# Side-chain substitutions in a minibinder against ResA

The target is ResA, a thiol-disulfide oxidoreductase from Chloroflexota. Its sequence, which may cover just one domain, is: MALLAAGTPAPTFKGMNLTGPEINLENYKGKKSVVLIFAPDRVDPASTNSVKVLYNKFKDKCEVITASRKVPSVSMAKAFLQQLGVKFPTLYDPSMAIYKLYGVENPAAIFIIDAEGNIVYSAQADANKVDPKALEEAIVANVK

The starting design is an 89-residue minibinder: SNNDKVVKEFSRFLKEMYYLIYLFAKKNGVELEPESLTEKQKKLYLKYVEENFKKLSKSTQKILKQFSDEEIIQLAEYLLDDGDFEKYQ

The site on the target combines a largely nonpolar helical surface, including Pro45, Met76, Phe80 and Leu84, with loops carrying Asp41 to Val43 and Lys70 to Ser73. All structures and binding effects here are computed, not measured.

## Step 1: Val7 to Met and Phe10 to Tyr

The prediction flags a possible affinity loss against the starting design. In binder helix 1, Met7 keeps valine's contacts with target Pro45 and Ala46 but loses Asn49, while Tyr10 keeps target Phe80 and Gln83 but leaves Pro45. Poorer packing may be responsible, though neither substitution is isolated. Both are dropped.

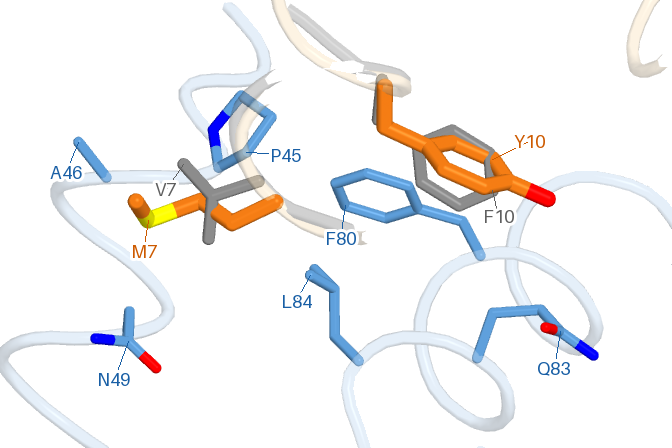
Val7 to Met and Phe10 to Tyr near target Pro45 and Phe80, with old side chains gray, new ones orange and target residues blue. Dashes in these pictures mark polar contacts in a single prediction; only those that persist from model to model count as bonds in the text.

## Step 2: Asn3 to Gln

Modelled affinity seems about the same as before. Asn3, in binder helix 1, hydrogen-bonds to target Asn49 and Lys52, whereas the longer glutamine only grazes them. These bonds may add little, since water competes for exposed polar groups. Asn3 stays.

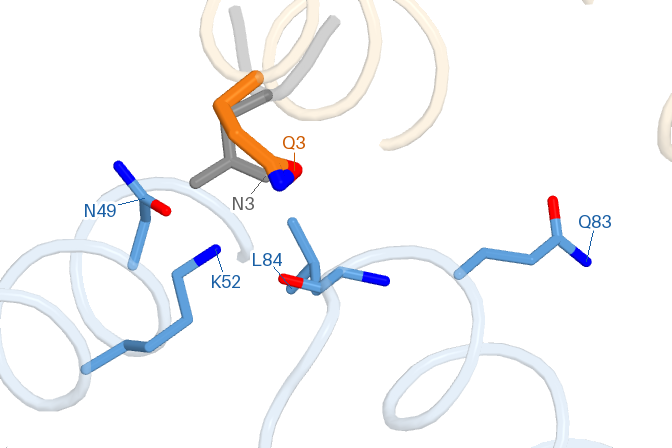
Asn3 to Gln, with target Asn49 and Lys52.

## Step 3: Phe67 to Leu

The predicted effect on binding is neutral. In a binder loop, Phe67 rests against target Met76 and Ala79, while leucine reaches only Met76. Other contacts are both gained and lost, perhaps offsetting one another. Phe67 stays.

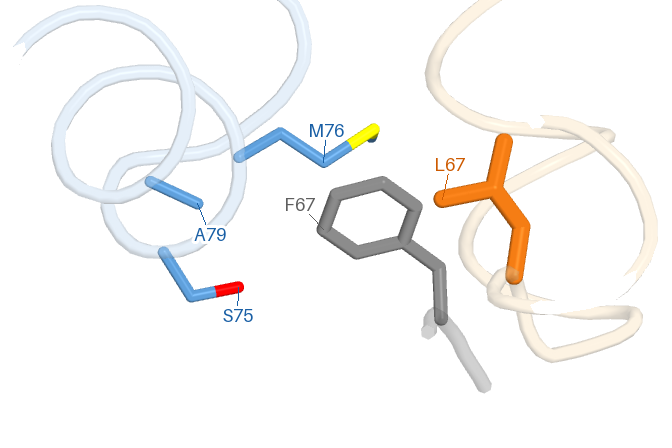
Phe67 to Leu, with target Ser75, Met76 and Ala79.

## Step 4: Glu71 to Asp

The calculation signals a possible affinity gain. In binder helix 4, Glu71 hydrogen-bonds to target Ser75; aspartate instead bonds to and packs against Ser73. Binder Phe13 gains contact with target Met76, binder Phe67 with target Ser75, and binder Leu75 forms a backbone-to-backbone hydrogen bond with target Pro72.

The charge is unchanged, so the shorter side chain plausibly lets the surfaces settle closer. This becomes the best design so far.

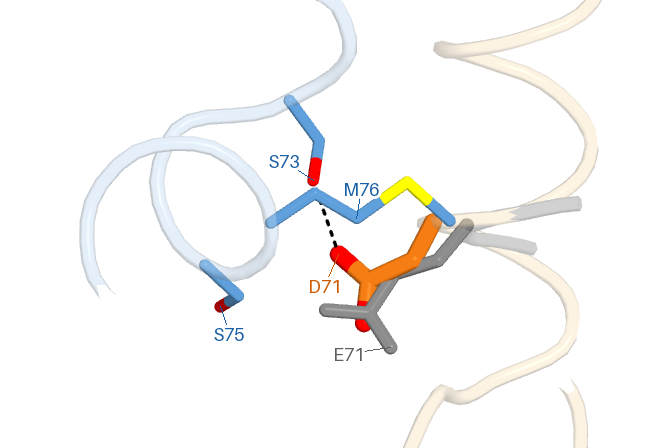
Glu71 to Asp, with target Ser73, Ser75 and Met76.

## Step 5: Tyr78 to Phe and Tyr88 to Phe

Predicted affinity appears level with the best design so far. Without its hydroxyl, binder residue 78 in helix 4 loses hydrogen bonds to the backbone of target Asp41 and Val43, but keeps its ring packing. Binder loop residue 88 loses steady contact with target Arg42. The lost interactions seem dispensable here, and both tyrosines stay.

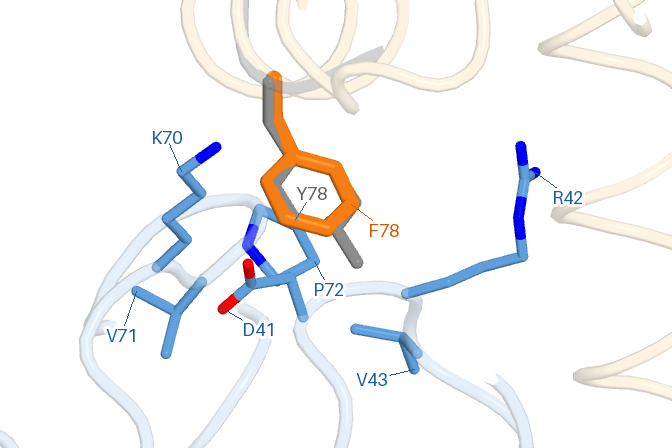
Tyr78 to Phe, with target Asp41, Val43 and Pro72.

## Step 6: Asp71 to Ile

The computed effect on binding is unfavorable. Isoleucine's side chain cannot hydrogen-bond to target Ser73 and lies against Ser75 and Met76 instead. Although new contacts form elsewhere, binder Val6, Phe13 and Leu14 each lose some packing. A short polar residue seems to suit this spot better, so Asp71 stays.

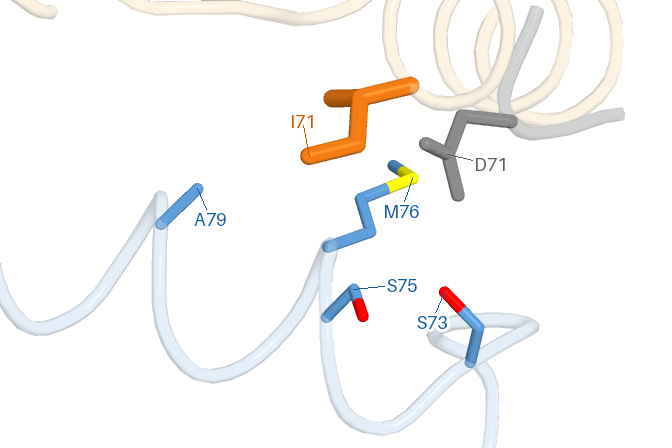
Asp71 to Ile, with target Ser73, Ser75 and Met76.

## Step 7: Gln74 to Ile and Tyr78 to Leu

The prediction points to a possible affinity loss. In binder helix 4, Ile74 touches target Ser73 as glutamine does. Leu78, however, reaches only target Lys70, where tyrosine also covers Val43, Val71 and Pro72. Binder Asp82 and Tyr88 lose contact with target Arg42. The missing ring is a likely cause, though it is not tested alone. Neither substitution is kept.

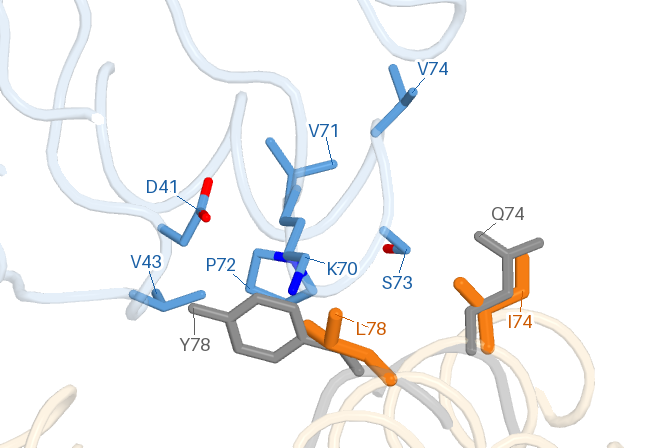
Gln74 to Ile and Tyr78 to Leu, with target Val43, Lys70, Pro72 and Ser73.

## Step 8: Asp81 to Glu

Computed affinity looks unchanged. Either acid in binder helix 4 forms a salt bridge with target Lys70, whose flexibility probably accommodates the extra length. Asp81 stays.

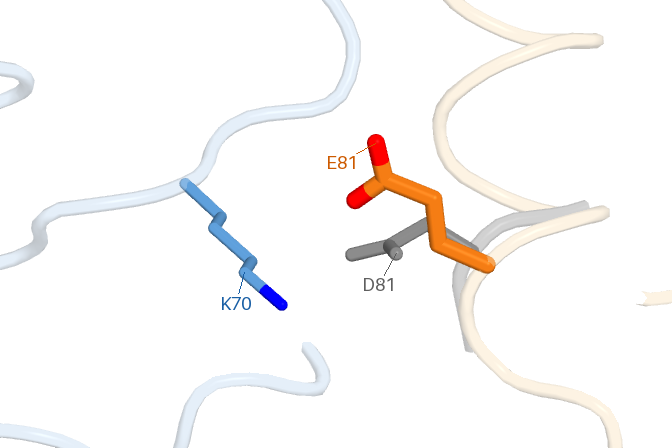
Asp81 to Glu, with target Lys70.

## Step 9: Glu33 to Ser and Ile73 to Leu

The expected effect on binding is essentially nil. Neither binder position, 33 in a loop or 73 in helix 4, touches the target consistently before or after. A salt bridge from binder Asp84 to target Arg42 disappears without evident cost. The pair is set aside.

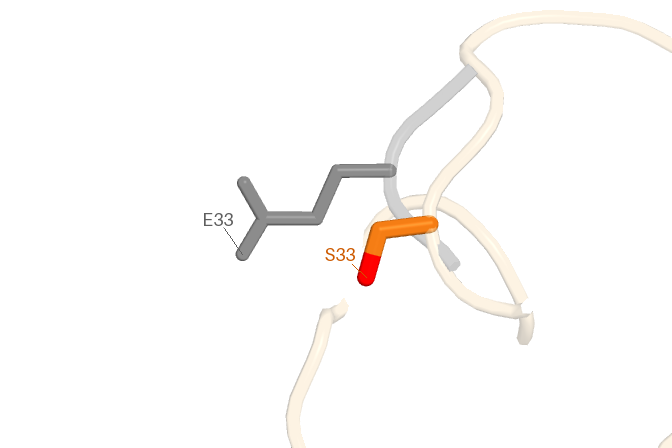
Glu33 to Ser, with no target residue close enough to show.

## Step 10: Val6 to Gly and Val7 to Ala

The calculation flags a possible drop in affinity. In binder helix 1, Gly6 scarcely reaches target Gln83 and Leu84, against which valine packs. Ala7 keeps target Pro45 but loses Ala46 and Asn49. Less buried surface could explain the result, as could glycine's tendency to loosen helices. Both valines stay.

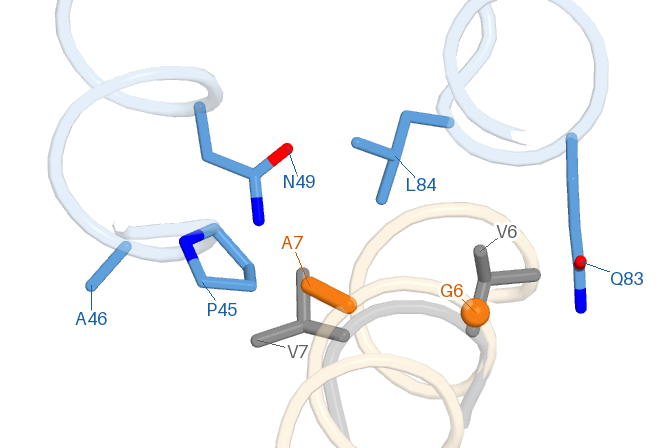
Val6 to Gly and Val7 to Ala, with target Pro45, Ala46, Gln83 and Leu84.

## Step 11: Phe10 to Trp and Asp82 to Val

Predicted affinity appears higher than that of the best design so far. Binder Trp10 keeps phenylalanine's contacts with target Pro45, Phe80 and Gln83, extends to Met76 and Ala79, and hydrogen-bonds to Gln83. In binder helix 4, Val82 exchanges a salt bridge to target Arg42 for a backbone hydrogen bond, and packs against Asp41 as well as Arg42.

Broader packing at either position could contribute, so the credit belongs to the pair. Both join Asp71 in the best design so far.

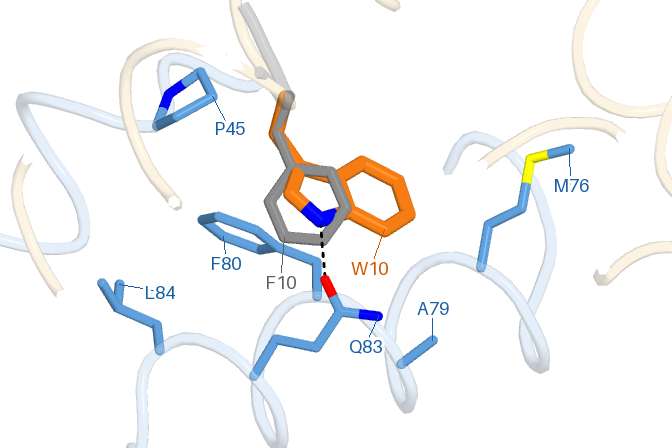
Phe10 to Trp, with target Pro45, Met76, Ala79, Phe80 and Gln83.

## Step 12: Asn3 to Ser and Phe67 to His

The modelled effect on binding is neutral. Binder Ser3 preserves the hydrogen bond to target Lys52 but loses contact with Leu84. Binder His67 gives up target Ala79 and adds a hydrogen bond to Ser75, possibly an even trade. Neither is carried forward.

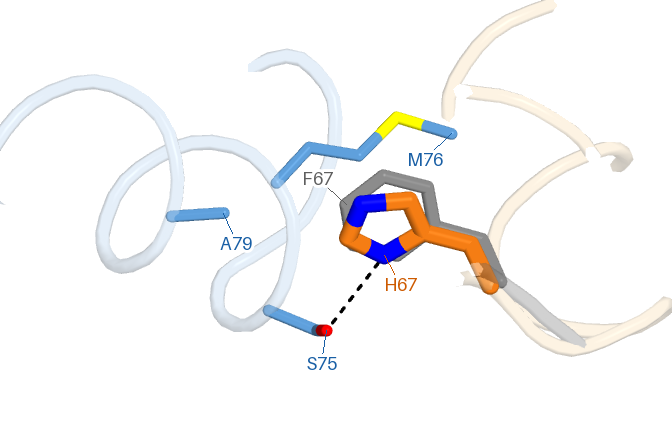
Phe67 to His, with target Ser75, Met76 and Ala79.

## Step 13: Leu75 to Gln

The prediction suggests little change in affinity. Like leucine, glutamine in binder helix 4 lies against target Pro72 and Met76, presumably using its methylene groups. The backbone hydrogen bond with Pro72 also persists. Leu75 stays.

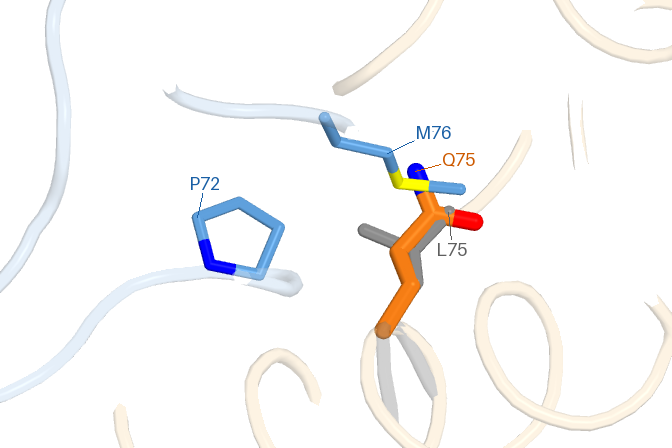
Leu75 to Gln, with target Pro72 and Met76.

## Step 14: Phe67 to Glu and Leu75 to Tyr

Modelled affinity seems lower. Binder Tyr75 retains leucine's contacts, while Glu67 hydrogen-bonds to target Ser75 but loses packing against Ser75 and Ala79. Placing a charge beside nonpolar target Met76 may be costly, although tyrosine's bulk could also matter. Both are dropped.

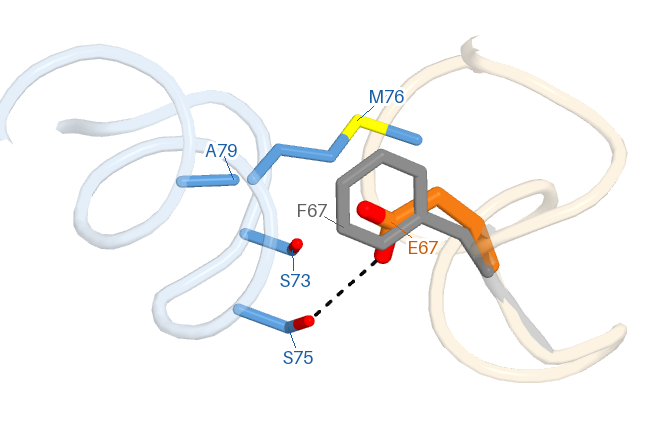
Phe67 to Glu, with target Ser75, Met76 and Ala79.

## Step 15: Asn3 to Ser and Val30 to Leu

The computed effect on binding is negligible. Binder Ser3 again holds target Lys52 and loses Leu84, suggesting that this packing matters little. Binder loop position 30 has no lasting target contact with either side chain. Neither substitution is kept.

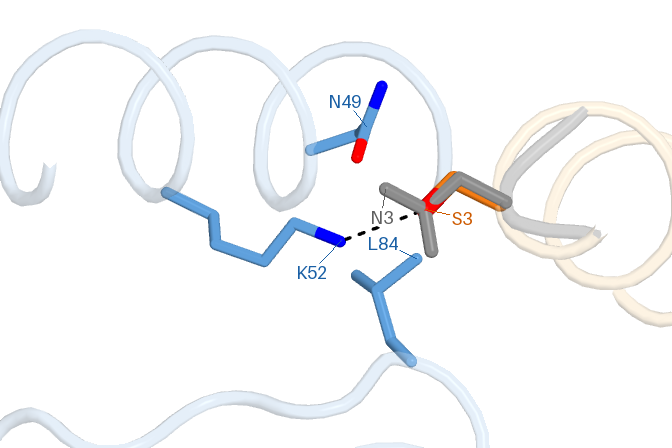
Asn3 to Ser, with target Asn49, Lys52 and Leu84.

## Step 16: Gly83 to Asp

The calculation indicates no clear shift in affinity. Both residues in this binder loop merely brush target Arg42, so a nearby opposite charge does not guarantee a salt bridge. Binder Trp10 loses contact with target Met76 without apparent penalty. Gly83 stays.

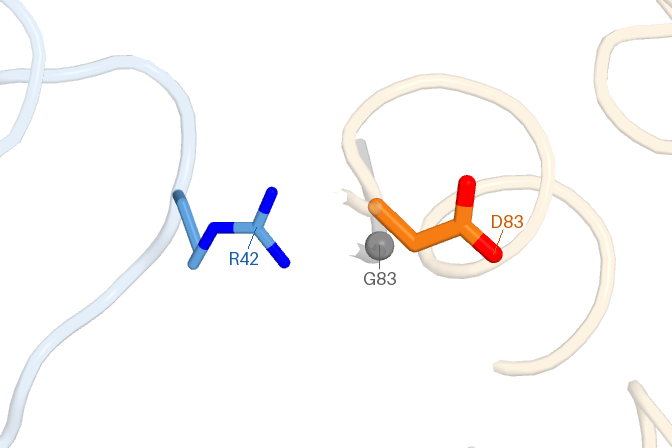
Gly83 to Asp, with target Arg42.

## Step 17: Tyr78 to Phe

Predicted affinity looks about equal to that of the best design so far. Binder Phe78 loses the hydrogen bonds to the target backbone, keeps contact with target Lys70, Val71 and Pro72, and adds packing against Val43. Made alone, this substitution supports the inference that the ring matters more than the hydroxyl. Tyr78 stays.

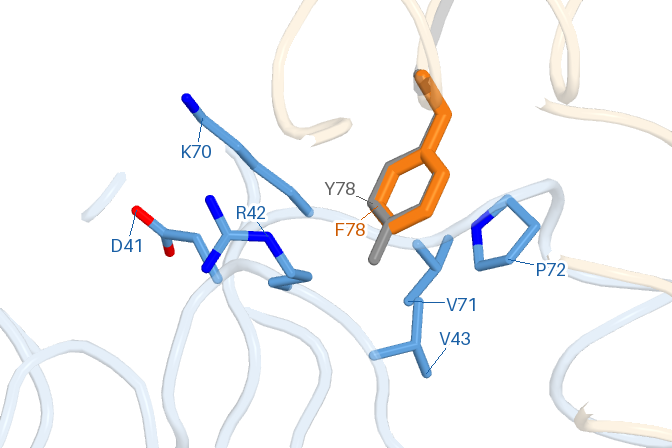
Tyr78 to Phe, with target Val43, Lys70, Val71 and Pro72.

## Step 18: Trp10 to Tyr

The expected effect on binding is neutral. Binder Tyr10 loses target Met76 and Ala79 but retains Pro45, Phe80 and the hydrogen bond to Gln83, to which binder Gln66 now also bonds. Tyrosine is thus tolerated in this setting, which cautions against blaming it alone for step 1. Trp10 stays.

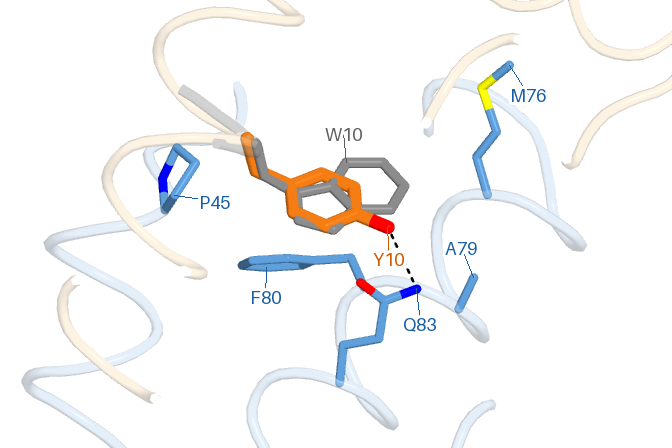
Trp10 to Tyr, with target Pro45, Met76, Phe80 and Gln83.

## The resulting design

The best design overall carries Phe10 to Trp, Glu71 to Asp and Asp82 to Val. It ranks far above the start in predicted binding, and its interface is modelled with confidence.

Its sequence is: SNNDKVVKEWSRFLKEMYYLIYLFAKKNGVELEPESLTEKQKKLYLKYVEENFKKLSKSTQKILKQFSDEDIIQLAEYLLDVGDFEKYQ

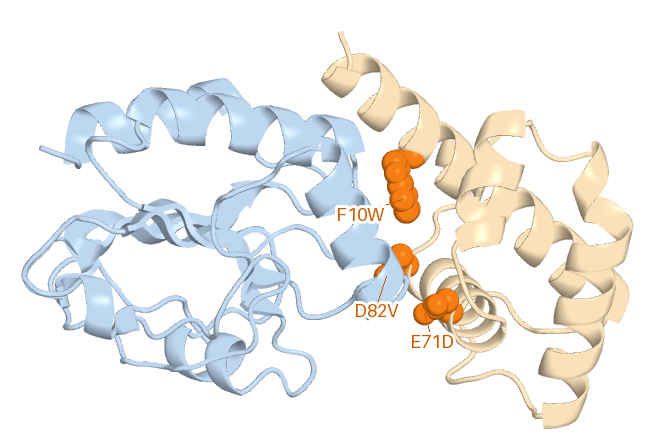
The whole final complex, with the target pale blue, the binder pale orange and side chains that differ from the start as orange spheres.

## What this target wants from a binder

On binder helix 1, the predictions favor an aromatic residue at position 10 against target Pro45, Phe80 and Gln83, with tryptophan and tyrosine comparable. Valines at binder positions 6 and 7 extend this packing.

On binder helix 4, they favor a short aspartate at 71 facing target Ser73, and an aromatic ring at 78 between the target loops. Valine at binder position 82, beside target Asp41 and Arg42, is favored when introduced together with Trp10. Either acid at binder position 81 pairs with target Lys70.

Elsewhere the binder has latitude: position 3 accepts several polar residues, 67 accepts phenylalanine, leucine or histidine, and 75 accepts leucine or glutamine.

The predictions disfavor isoleucine or glutamate at binder position 71. They also argue against the binder combinations Gly6 with Ala7, Met7 with Tyr10, Ile74 with Leu78, and Glu67 with Tyr75, each of which gives up some packing against the target.